# Designing a minibinder against a thyroglobulin type-1 domain

The binder covers one face of a helix in a type-1 domain of human thyroglobulin, along with the loop that follows it and a neighbouring strand. Much of this surface is hydrophobic, with charged side chains at its margins.

Target sequence: PTTCEKSRTSGLLSSWKQARSQENPSPKDLFVPACLETGEYARLQASGAGTWCVDPASGEELRPGSSSSAQC

Starting binder, 91 residues: MSKKELKKLAKEAFKIIMKKYLEVKDLPPVERRLALHKMLFEKIKRAPSDEFAVAFFVAYVQFNSVNPKEIEELIEEILKELEEFKKEKAQ

Backbone model:
Amino acid sequence: PTTCEKSRTSGLLSSWKQARSQENPSPKDLFVPACLETGEYARLQASGAGTWCVDPASGEELRPGSSSSAQC
Amino acid sequence: MSKKELKKLAKEAFKIIMKKYLEVKDLPPVERRLALHKMLFEKIKRAPSDEFAVAFFVAYVQFNSVNPKEIEELIEEILKELEEFKKEKAQ
């Protein structure tokens, strides 16, 4: 599996664990990466906290600390 | 929980997921993905039973075309967590 696919697995497990928790975690902290059919990261990623652009191969944020941008 | 029961509940969960997808299918892809993920969280958090929560999660990961090995790993982990949780409650 690709890096994106592995990260997606971890994000899905985190979502399950947080939803099953007795605590009320903020949905903004939940992140499940979007992976293309190729297995690479989609350039525009999103969570409850906002959107950001990433490098398709690595998933690293291209503009750290930026707000959402449709220009990916 | 039996495979037969899981398959039956997953079919019902899949209908719910498909209905939501049709409601949001015309949104930009990012907004559509966020809406579906938010629904997953709420449905698991407010599930009427542990069995439904598992079935919904399974249906969701299958709907998103997560590869078979990843699906198997996810199912194994959540079932293990549920079994441990049930043992603690029974005591």
């Amino acid at each position: 599996p690709t890096t994106c696919e592995k990260s997606r697995t971890s994000g899905l497990l985190s979502s399950w664990k947080q939803a099953r928790s007795q605590e009320n975690p903020s949905p903004k902290d939940l992140f499940v990466p979007a992976c293309l059919e190729t297995g690479e990261y989609a350039r525009l990623q999103a969570s409850g906290a906002g959107t950001w652009c990433v490098d398709p191969a690595s998933g690293e944020e291209l503009r750290p600390g930026s707000s959402s941008s449709a220009q990916c | 929980m039996s495979k037969k029961e899981l398959k039956k509940l997953a079919k019902e969960a899949f209908k719910i997921i498909m209905k939501k997808y049709l409601e949001v299918k015309d949104l930009p892809p990012v907004e559509r993905r966020l809406a579906l993920h938010k629904m997953l969280f709420e449905k698991i958090k407010r599930a009427p039973s542990d069995e439904f929560a598992v079935a919904f999660f399974v249906a969701y990961v299958q709907f998103n075309s997560v590869n078979p090995k990843e699906i198997e790993e996810l199912i194994e982990e959540i079932l293990k967590e549920l079994e441990e949780f049930k043992k603690e409650k029974a005591q």

At the start, binder helix 2 reaches from target Leu44 on the strand, across Leu30 and Val32 in the loop, to Ala19 and Arg20. Binder helices 3 and 4 cover target Thr9, Leu12, Leu13 and Trp16.

All structures and effects here are computed predictions, untested by experiment. Each variant is made from, and compared with, the current lead, meaning the best design so far.

## 1. V54Y+V61I+E77L+E81Q

V54Y+V61I+E77L+E81Q scores far below the starting design. The original residues meet target Trp16, Leu12, Leu13 and Lys17, with binder Glu81 hydrogen-bonding to the tryptophan. A bulky tyrosine might crowd this face, but the variant has no reliable modelled placement, so the cause stays open.

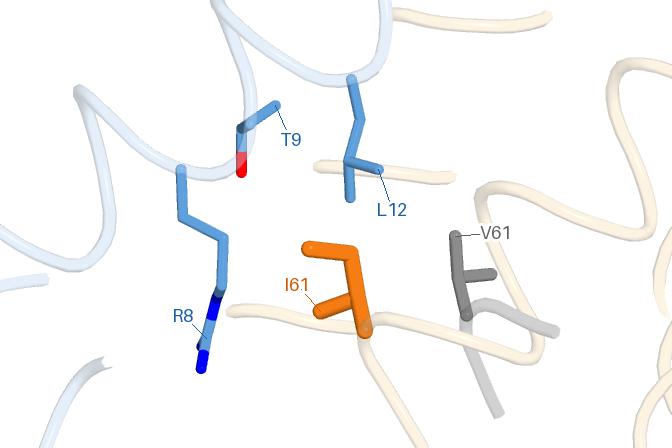
V61I, with the old side chain in gray, the new one in orange, and target Arg8, Thr9 and Leu12 in blue. Here and below, any dashes link polar atoms that lie close in one sampled model; the description keeps to bonds found in a majority of the models.

## 2. L34Q+D50E+F57M+N67I

With L34Q+D50E+F57M+N67I, predicted affinity decreases sharply. Beforehand, binder Leu34 rests on target Ala46 and Ser47, Asp50 pairs with target Arg20, Phe57 covers target Leu12 and Trp16, and Asn67 grazes target Arg8. The new complex is too uncertain to show which change matters.

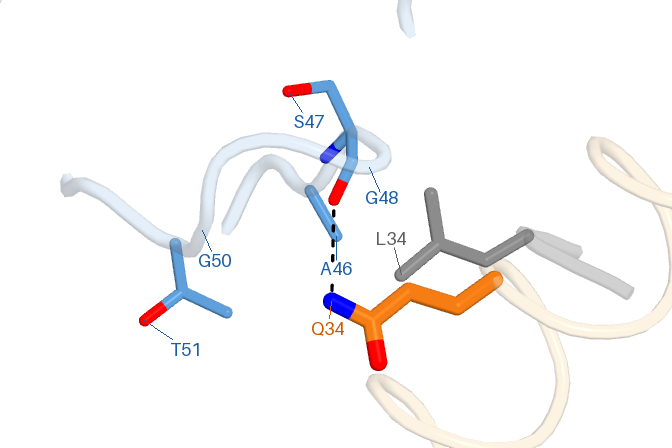
L34Q beside target Ala46, Ser47 and Thr51.

## 3. K7R+L40A+A53G+E73Y

K7R+L40A+A53G+E73Y scores about level with the start, which remains the current lead. Binder Tyr73 lies against target Pro1 and Thr9, and Gly53 makes a backbone hydrogen bond to target Trp16. Binder Arg7 and Ala40 have no lasting contact. The binder shifts and loses contact with target Ala34, Leu44 and Ser47, perhaps cancelling the gains.

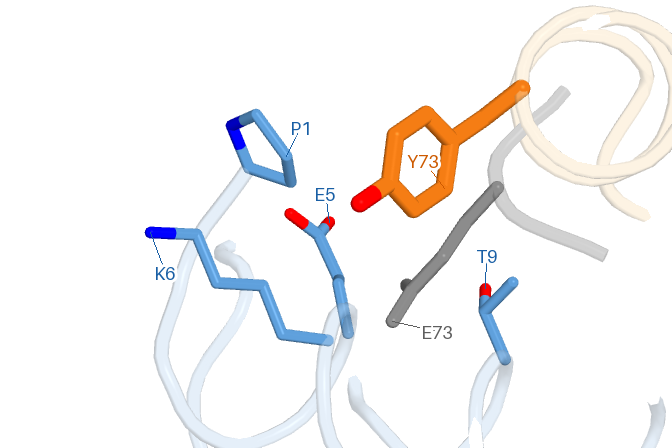
E73Y near target Pro1, Glu5, Lys6 and Thr9, with the old binder overlaid on the new pose.

## 4. K45Q+V66K+E73Y+L74V

The predicted effect of K45Q+V66K+E73Y+L74V is positive, and all four edits are carried forward. Binder Gln45 exchanges the lysine's hydrogen bond to target Asn24 for contacts with Ala19 and Gln22. Binder position 66 leaves target Arg8 to form a salt bridge with Glu37. The Tyr73 ring spreads over target Pro1, Lys6 and Thr9, while the smaller Val74 keeps only target Thr9. Wider coverage of the margins may explain the gain, though no edit is isolated.

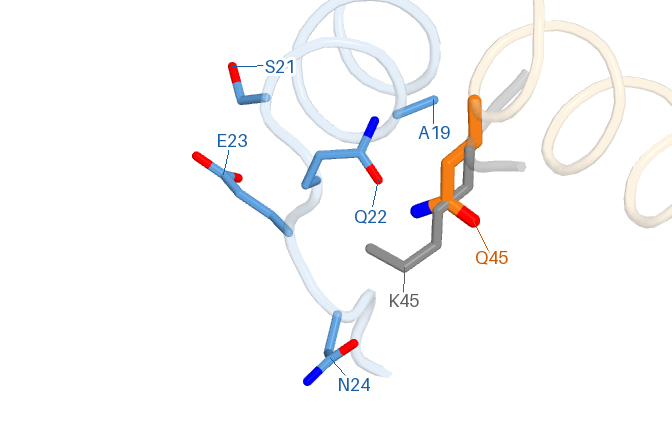
K45Q beside target Ala19, Gln22 and Asn24.

## 5. I44P+A47D+F57L+F63S

I44P+A47D+F57L+F63S scores far below the current lead and yields no dependable complex. In the lead, binder Ile44 sits against target Trp16, Ala19 and Arg20, and both it and Ala47 bond to that arginine through the backbone. Binder Phe57 covers the target helix, while Phe63 makes no steady contact. Proline could distort the end of helix 2, but the other edits may contribute.

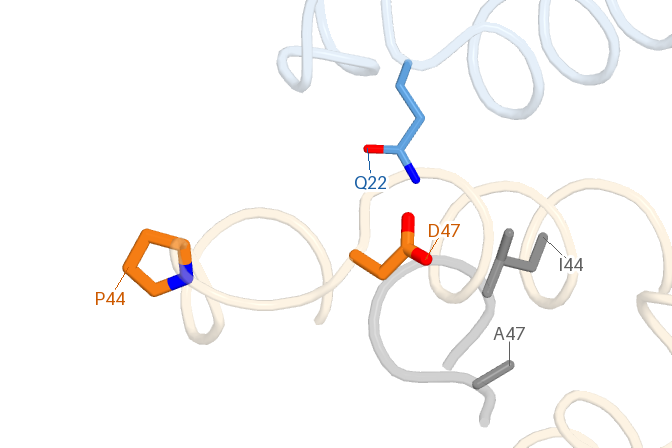
I44P+A47D near target Gln22, with the old binder overlaid on the new pose.

## 6. E77Q

E77Q leaves predicted affinity essentially unchanged and is not kept. Glutamate and glutamine both lean on target Thr9, suggesting that the charge matters little here.

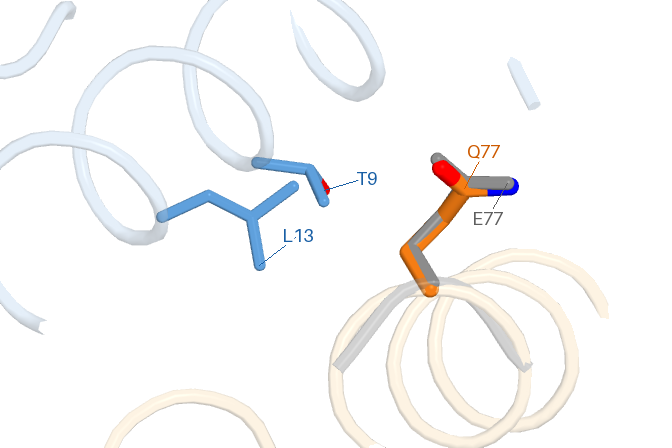
E77Q beside target Thr9 and Leu13.

## 7. F41Y

F41Y scores slightly above the current lead and replaces it. The ring stays against target Ser15, Gln18, Ala19 and Pro25, gives up Leu30, and now hydrogen-bonds to the backbone of target Ala19 and Glu23. The added hydroxyl plausibly suits a site where the target helix ends and exposes backbone groups.

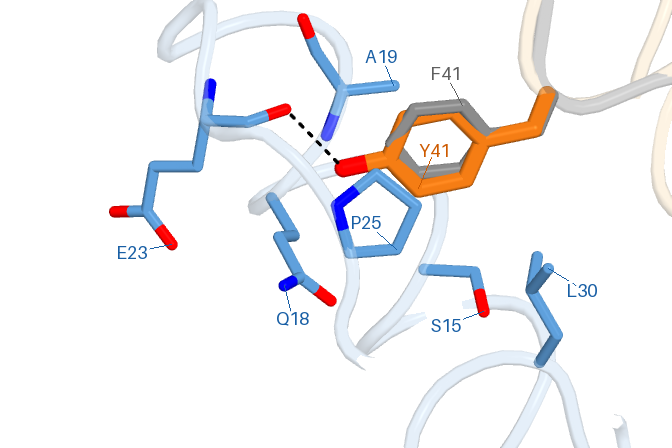
F41Y among target Ser15, Gln18, Ala19, Glu23 and Pro25.

## 8. R33Q+H37N+Q45K+V54L

R33Q+H37N+Q45K+V54L has a strongly negative predicted effect. Binder Gln33 loses the arginine's hold on target Ala34 and Leu44, and Asn37 only brushes target Leu30 and Val32. Binder position 45 trades its contacts for a backbone bond to target Arg20, while Leu54 stays on target Trp16. Binder Tyr41 also loses contacts, so the cost may come from cumulative loosening along helix 2.

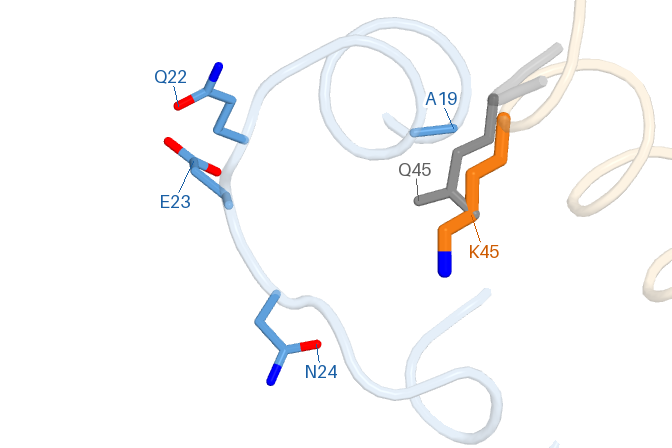
Q45K near target Ala19, Gln22, Glu23 and Asn24.

## 9. V30M

Predicted affinity decreases with V30M. Methionine keeps valine's contact with target Leu44 and also reaches Ala46 and Thr51. However, binder Arg33 moves its hydrogen bond from the backbone of target Leu44 to that of Val32, and binder Leu34 leaves target Ser47. The longer side chain seems to gain its contacts by displacing its neighbours.

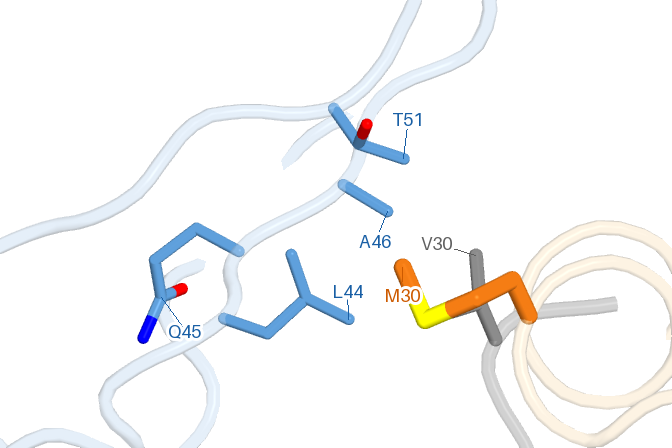
V30M against target Leu44, Ala46 and Thr51.

## 10. H37K

H37K scores far below the current lead. Histidine lies on target Leu30, Phe31 and Val32, whereas lysine meets target Pro25, Leu30 and the Asp29 backbone. The binder moves, losing contacts with target Ala34 and Leu44. A long, charged side chain probably fits this hydrophobic patch poorly.

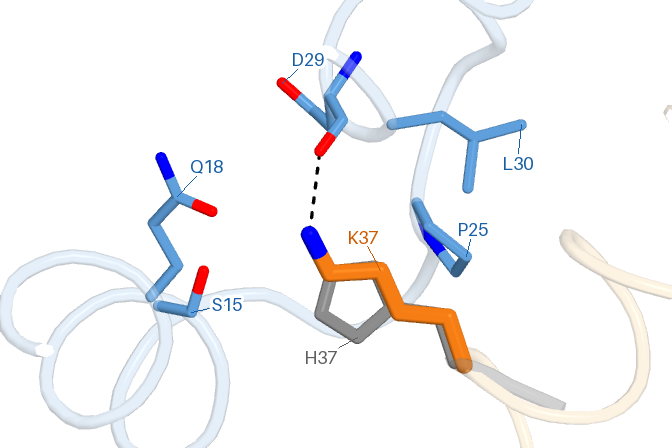
H37K near target Pro25, Asp29 and Leu30, with the old binder overlaid on the new pose.

## 11. Y41F+A53G+V74I+I78A

The predicted effect of Y41F+A53G+V74I+I78A is negative. Binder Phe41 cannot make the hydroxyl's hydrogen bonds, Gly53 scarcely reaches target Trp16, and Ala78 gives up most of isoleucine's contact with target Leu13 and Trp16. Although Ile74 adds target Leu12, thinner packing around the tryptophan may outweigh it.

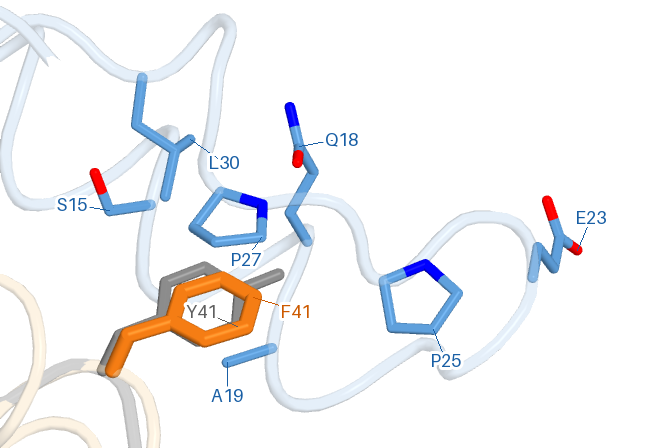
Y41F among target Gln18, Ala19, Pro25, Pro27 and Leu30.

## 12. A53F

A53F lowers predicted affinity. Alanine fits against target Trp16 and Arg20 and makes a backbone hydrogen bond to the tryptophan. Phenylalanine retains only the packing against Trp16, suggesting that its bulk prevents a close approach.

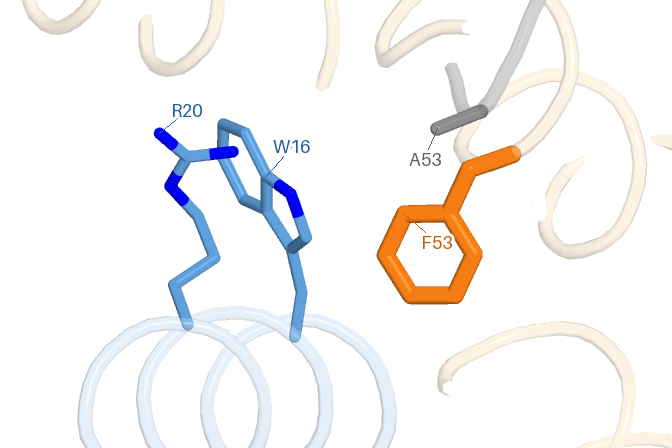
A53F beside target Trp16 and Arg20.

## 13. F57P

F57P scores above the current lead and is carried forward. Phenylalanine spans target Leu12, Leu13 and Trp16, while proline touches only Trp16. Binder Gln45 gains a backbone bond to target Arg20, but binder His37 and Tyr41 lose some contacts. These changes do not readily explain the gain, especially as proline usually disrupts helices.

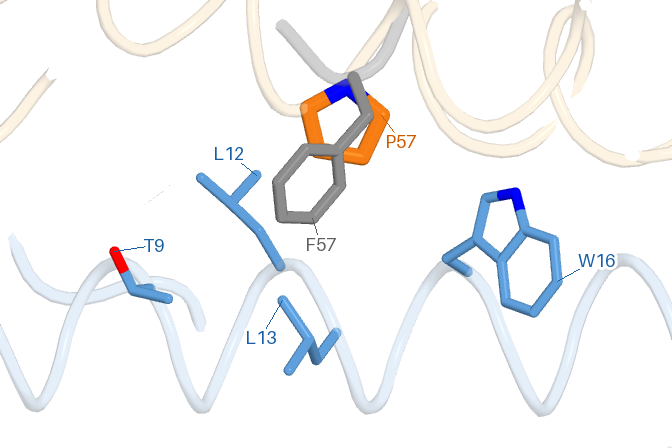
F57P facing target Thr9, Leu12, Leu13 and Trp16.

## 14. H37N

H37N is neutral in the prediction, so histidine stays. In this lead it contacts only target Val32, as does asparagine, and binder Tyr60 now reaches that valine too. A compact, uncharged replacement appears to be tolerated.

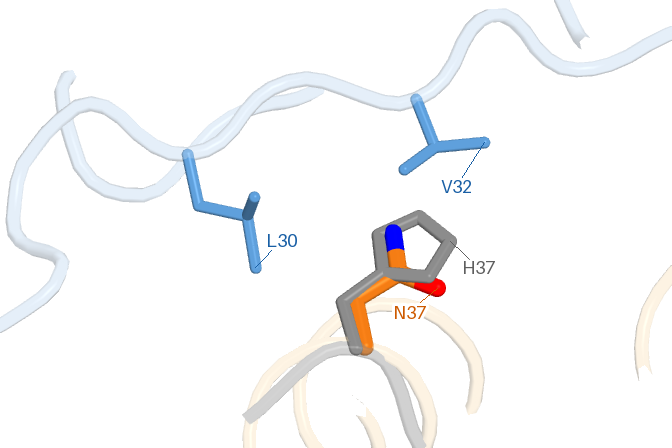
H37N beside target Leu30 and Val32.

## 15. R33S

R33S scores on a par with the current lead and is not adopted. Serine loses arginine's contact with target Ala34 and its bond to the Leu44 backbone, while binder Val30 slides onto target Ala46 and Thr51. The arginine's contacts seem dispensable in this setting.

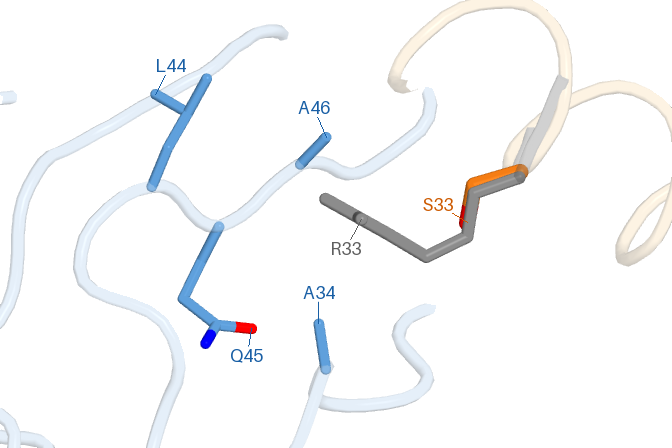
R33S near target Ala34, Leu44 and Ala46.

## 16. Q45T+A53Q+N67K+K69Y

With Q45T+A53Q+N67K+K69Y, predicted affinity decreases. Binder Thr45 preserves the old contacts, Lys67 forms a salt bridge with target Glu5, and Tyr69 engages target Pro1 and Glu5. Binder Gln53 hydrogen-bonds to target Trp16 and Arg20 but loses alanine's close packing. Extra size at position 53 may again be costly, although the combination cannot establish that.

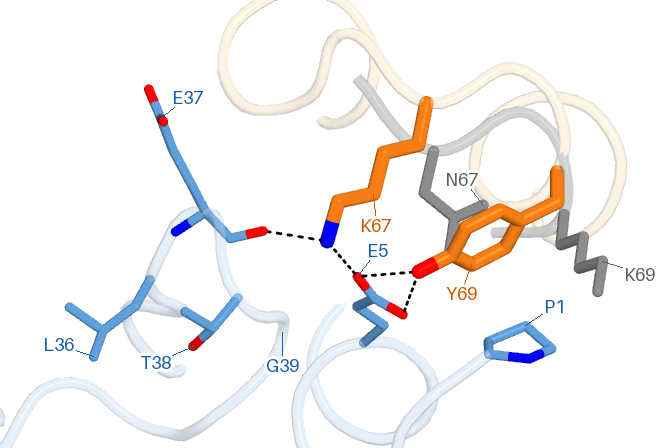
N67K+K69Y near target Pro1, Glu5 and Glu37.

## 17. I78L

I78L makes little difference to predicted affinity and is set aside. Leucine keeps target Trp16 but loses Leu13, while binder Pro57 gains target Leu12. Either hydrophobic isomer appears adequate.

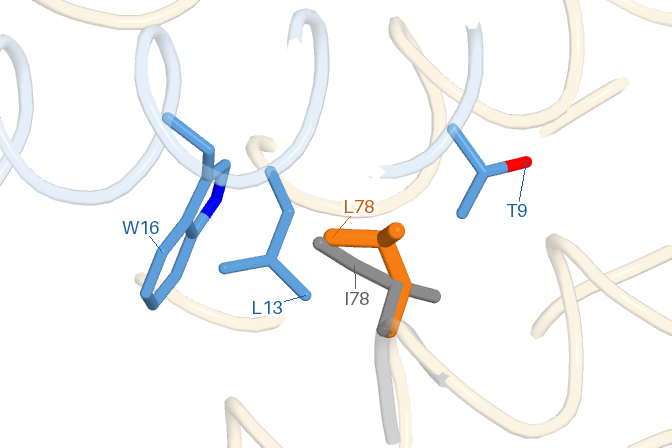
I78L beside target Leu13 and Trp16.

## 18. Y41F+A53G+V54I+F85R

Y41F+A53G+V54I+F85R scores about the same as the current lead, which stays. Binder Phe41 keeps the ring contacts without the bond to target Asn24, and Gly53 largely withdraws from target Trp16. Binder Ile54 adds target Leu13, and Arg85 keeps target Trp16 but loses Arg20. New contacts between binder Asp50 and the tryptophan may help compensate.

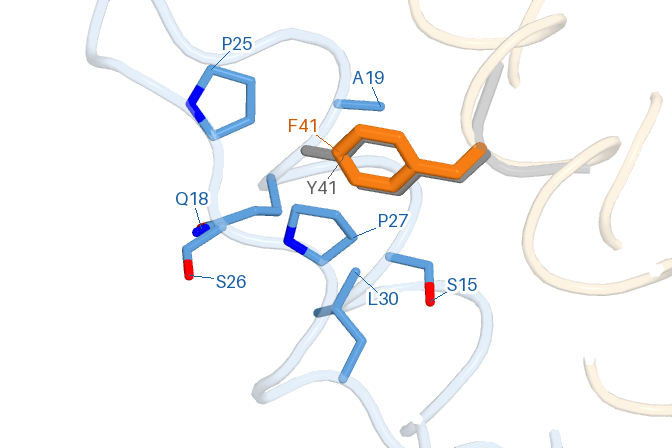
Y41F surrounded by target Gln18, Ala19, Pro25, Pro27 and Leu30.

## 19. V74E

The predicted effect of V74E is negligible, and valine is retained. Glutamate replaces packing against target Thr9 with a hydrogen bond, and binder Glu81 gains a salt bridge to target Lys17. Threonine has both a methyl and a hydroxyl, which may let it accept either partner.

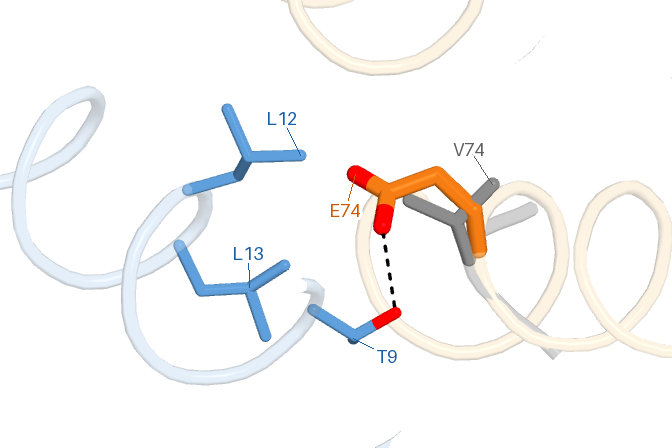
V74E beside target Thr9, Leu12 and Leu13.

## What this target wants from a binder

The best design is variant 13, which carries F41Y+K45Q+F57P+V66K+E73Y+L74V. It scores far above the start, and its interface is predicted with confidence.

Final sequence: MSKKELKKLAKEAFKIIMKKYLEVKDLPPVERRLALHKMLYEKIQRAPSDEFAVAFPVAYVQFNSKNPKEIEYVIEEILKELEEFKKEKAQ

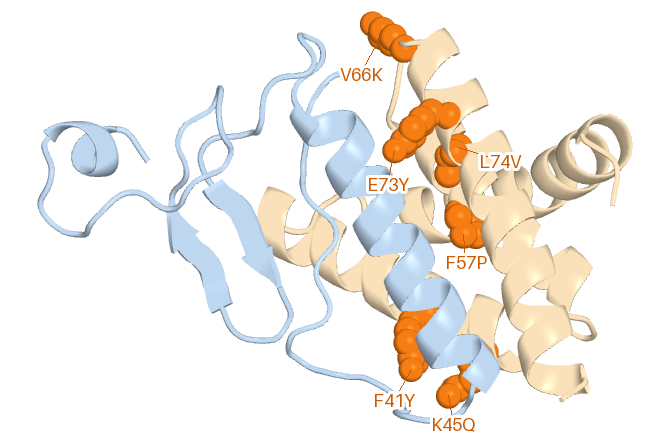
The final complex, with the target in pale blue, the binder in pale orange, and side chains that differ from the start as orange spheres.

The predictions favor a hydrophobic enclosure for target Trp16, supplied by binder Ile44, Ala53, Val54, Pro57, Ile78, Leu82 and Phe85. Position 53 does best small, position 78 accepts isoleucine or leucine, and proline outscores phenylalanine at 57 for unclear reasons. Alongside, target Arg20 is held by binder Asp50 and by backbone groups at the end of helix 2.

Over the target loop, they favor an aromatic ring at binder position 41, with a slight preference for tyrosine, and histidine or asparagine at 37. At the margins, binder Lys66 pairs with target Glu37 and Tyr73 covers the target's N-terminal end, though their benefit is seen only within a group of edits. Binder positions 33, 74 and 77 tolerate the single substitutions tried.

The predictions argue against lysine at binder position 37, phenylalanine at 53 and methionine at 30. Each disturbs neighbouring contacts in the model, so a new side chain should be judged by its effect on the whole interface.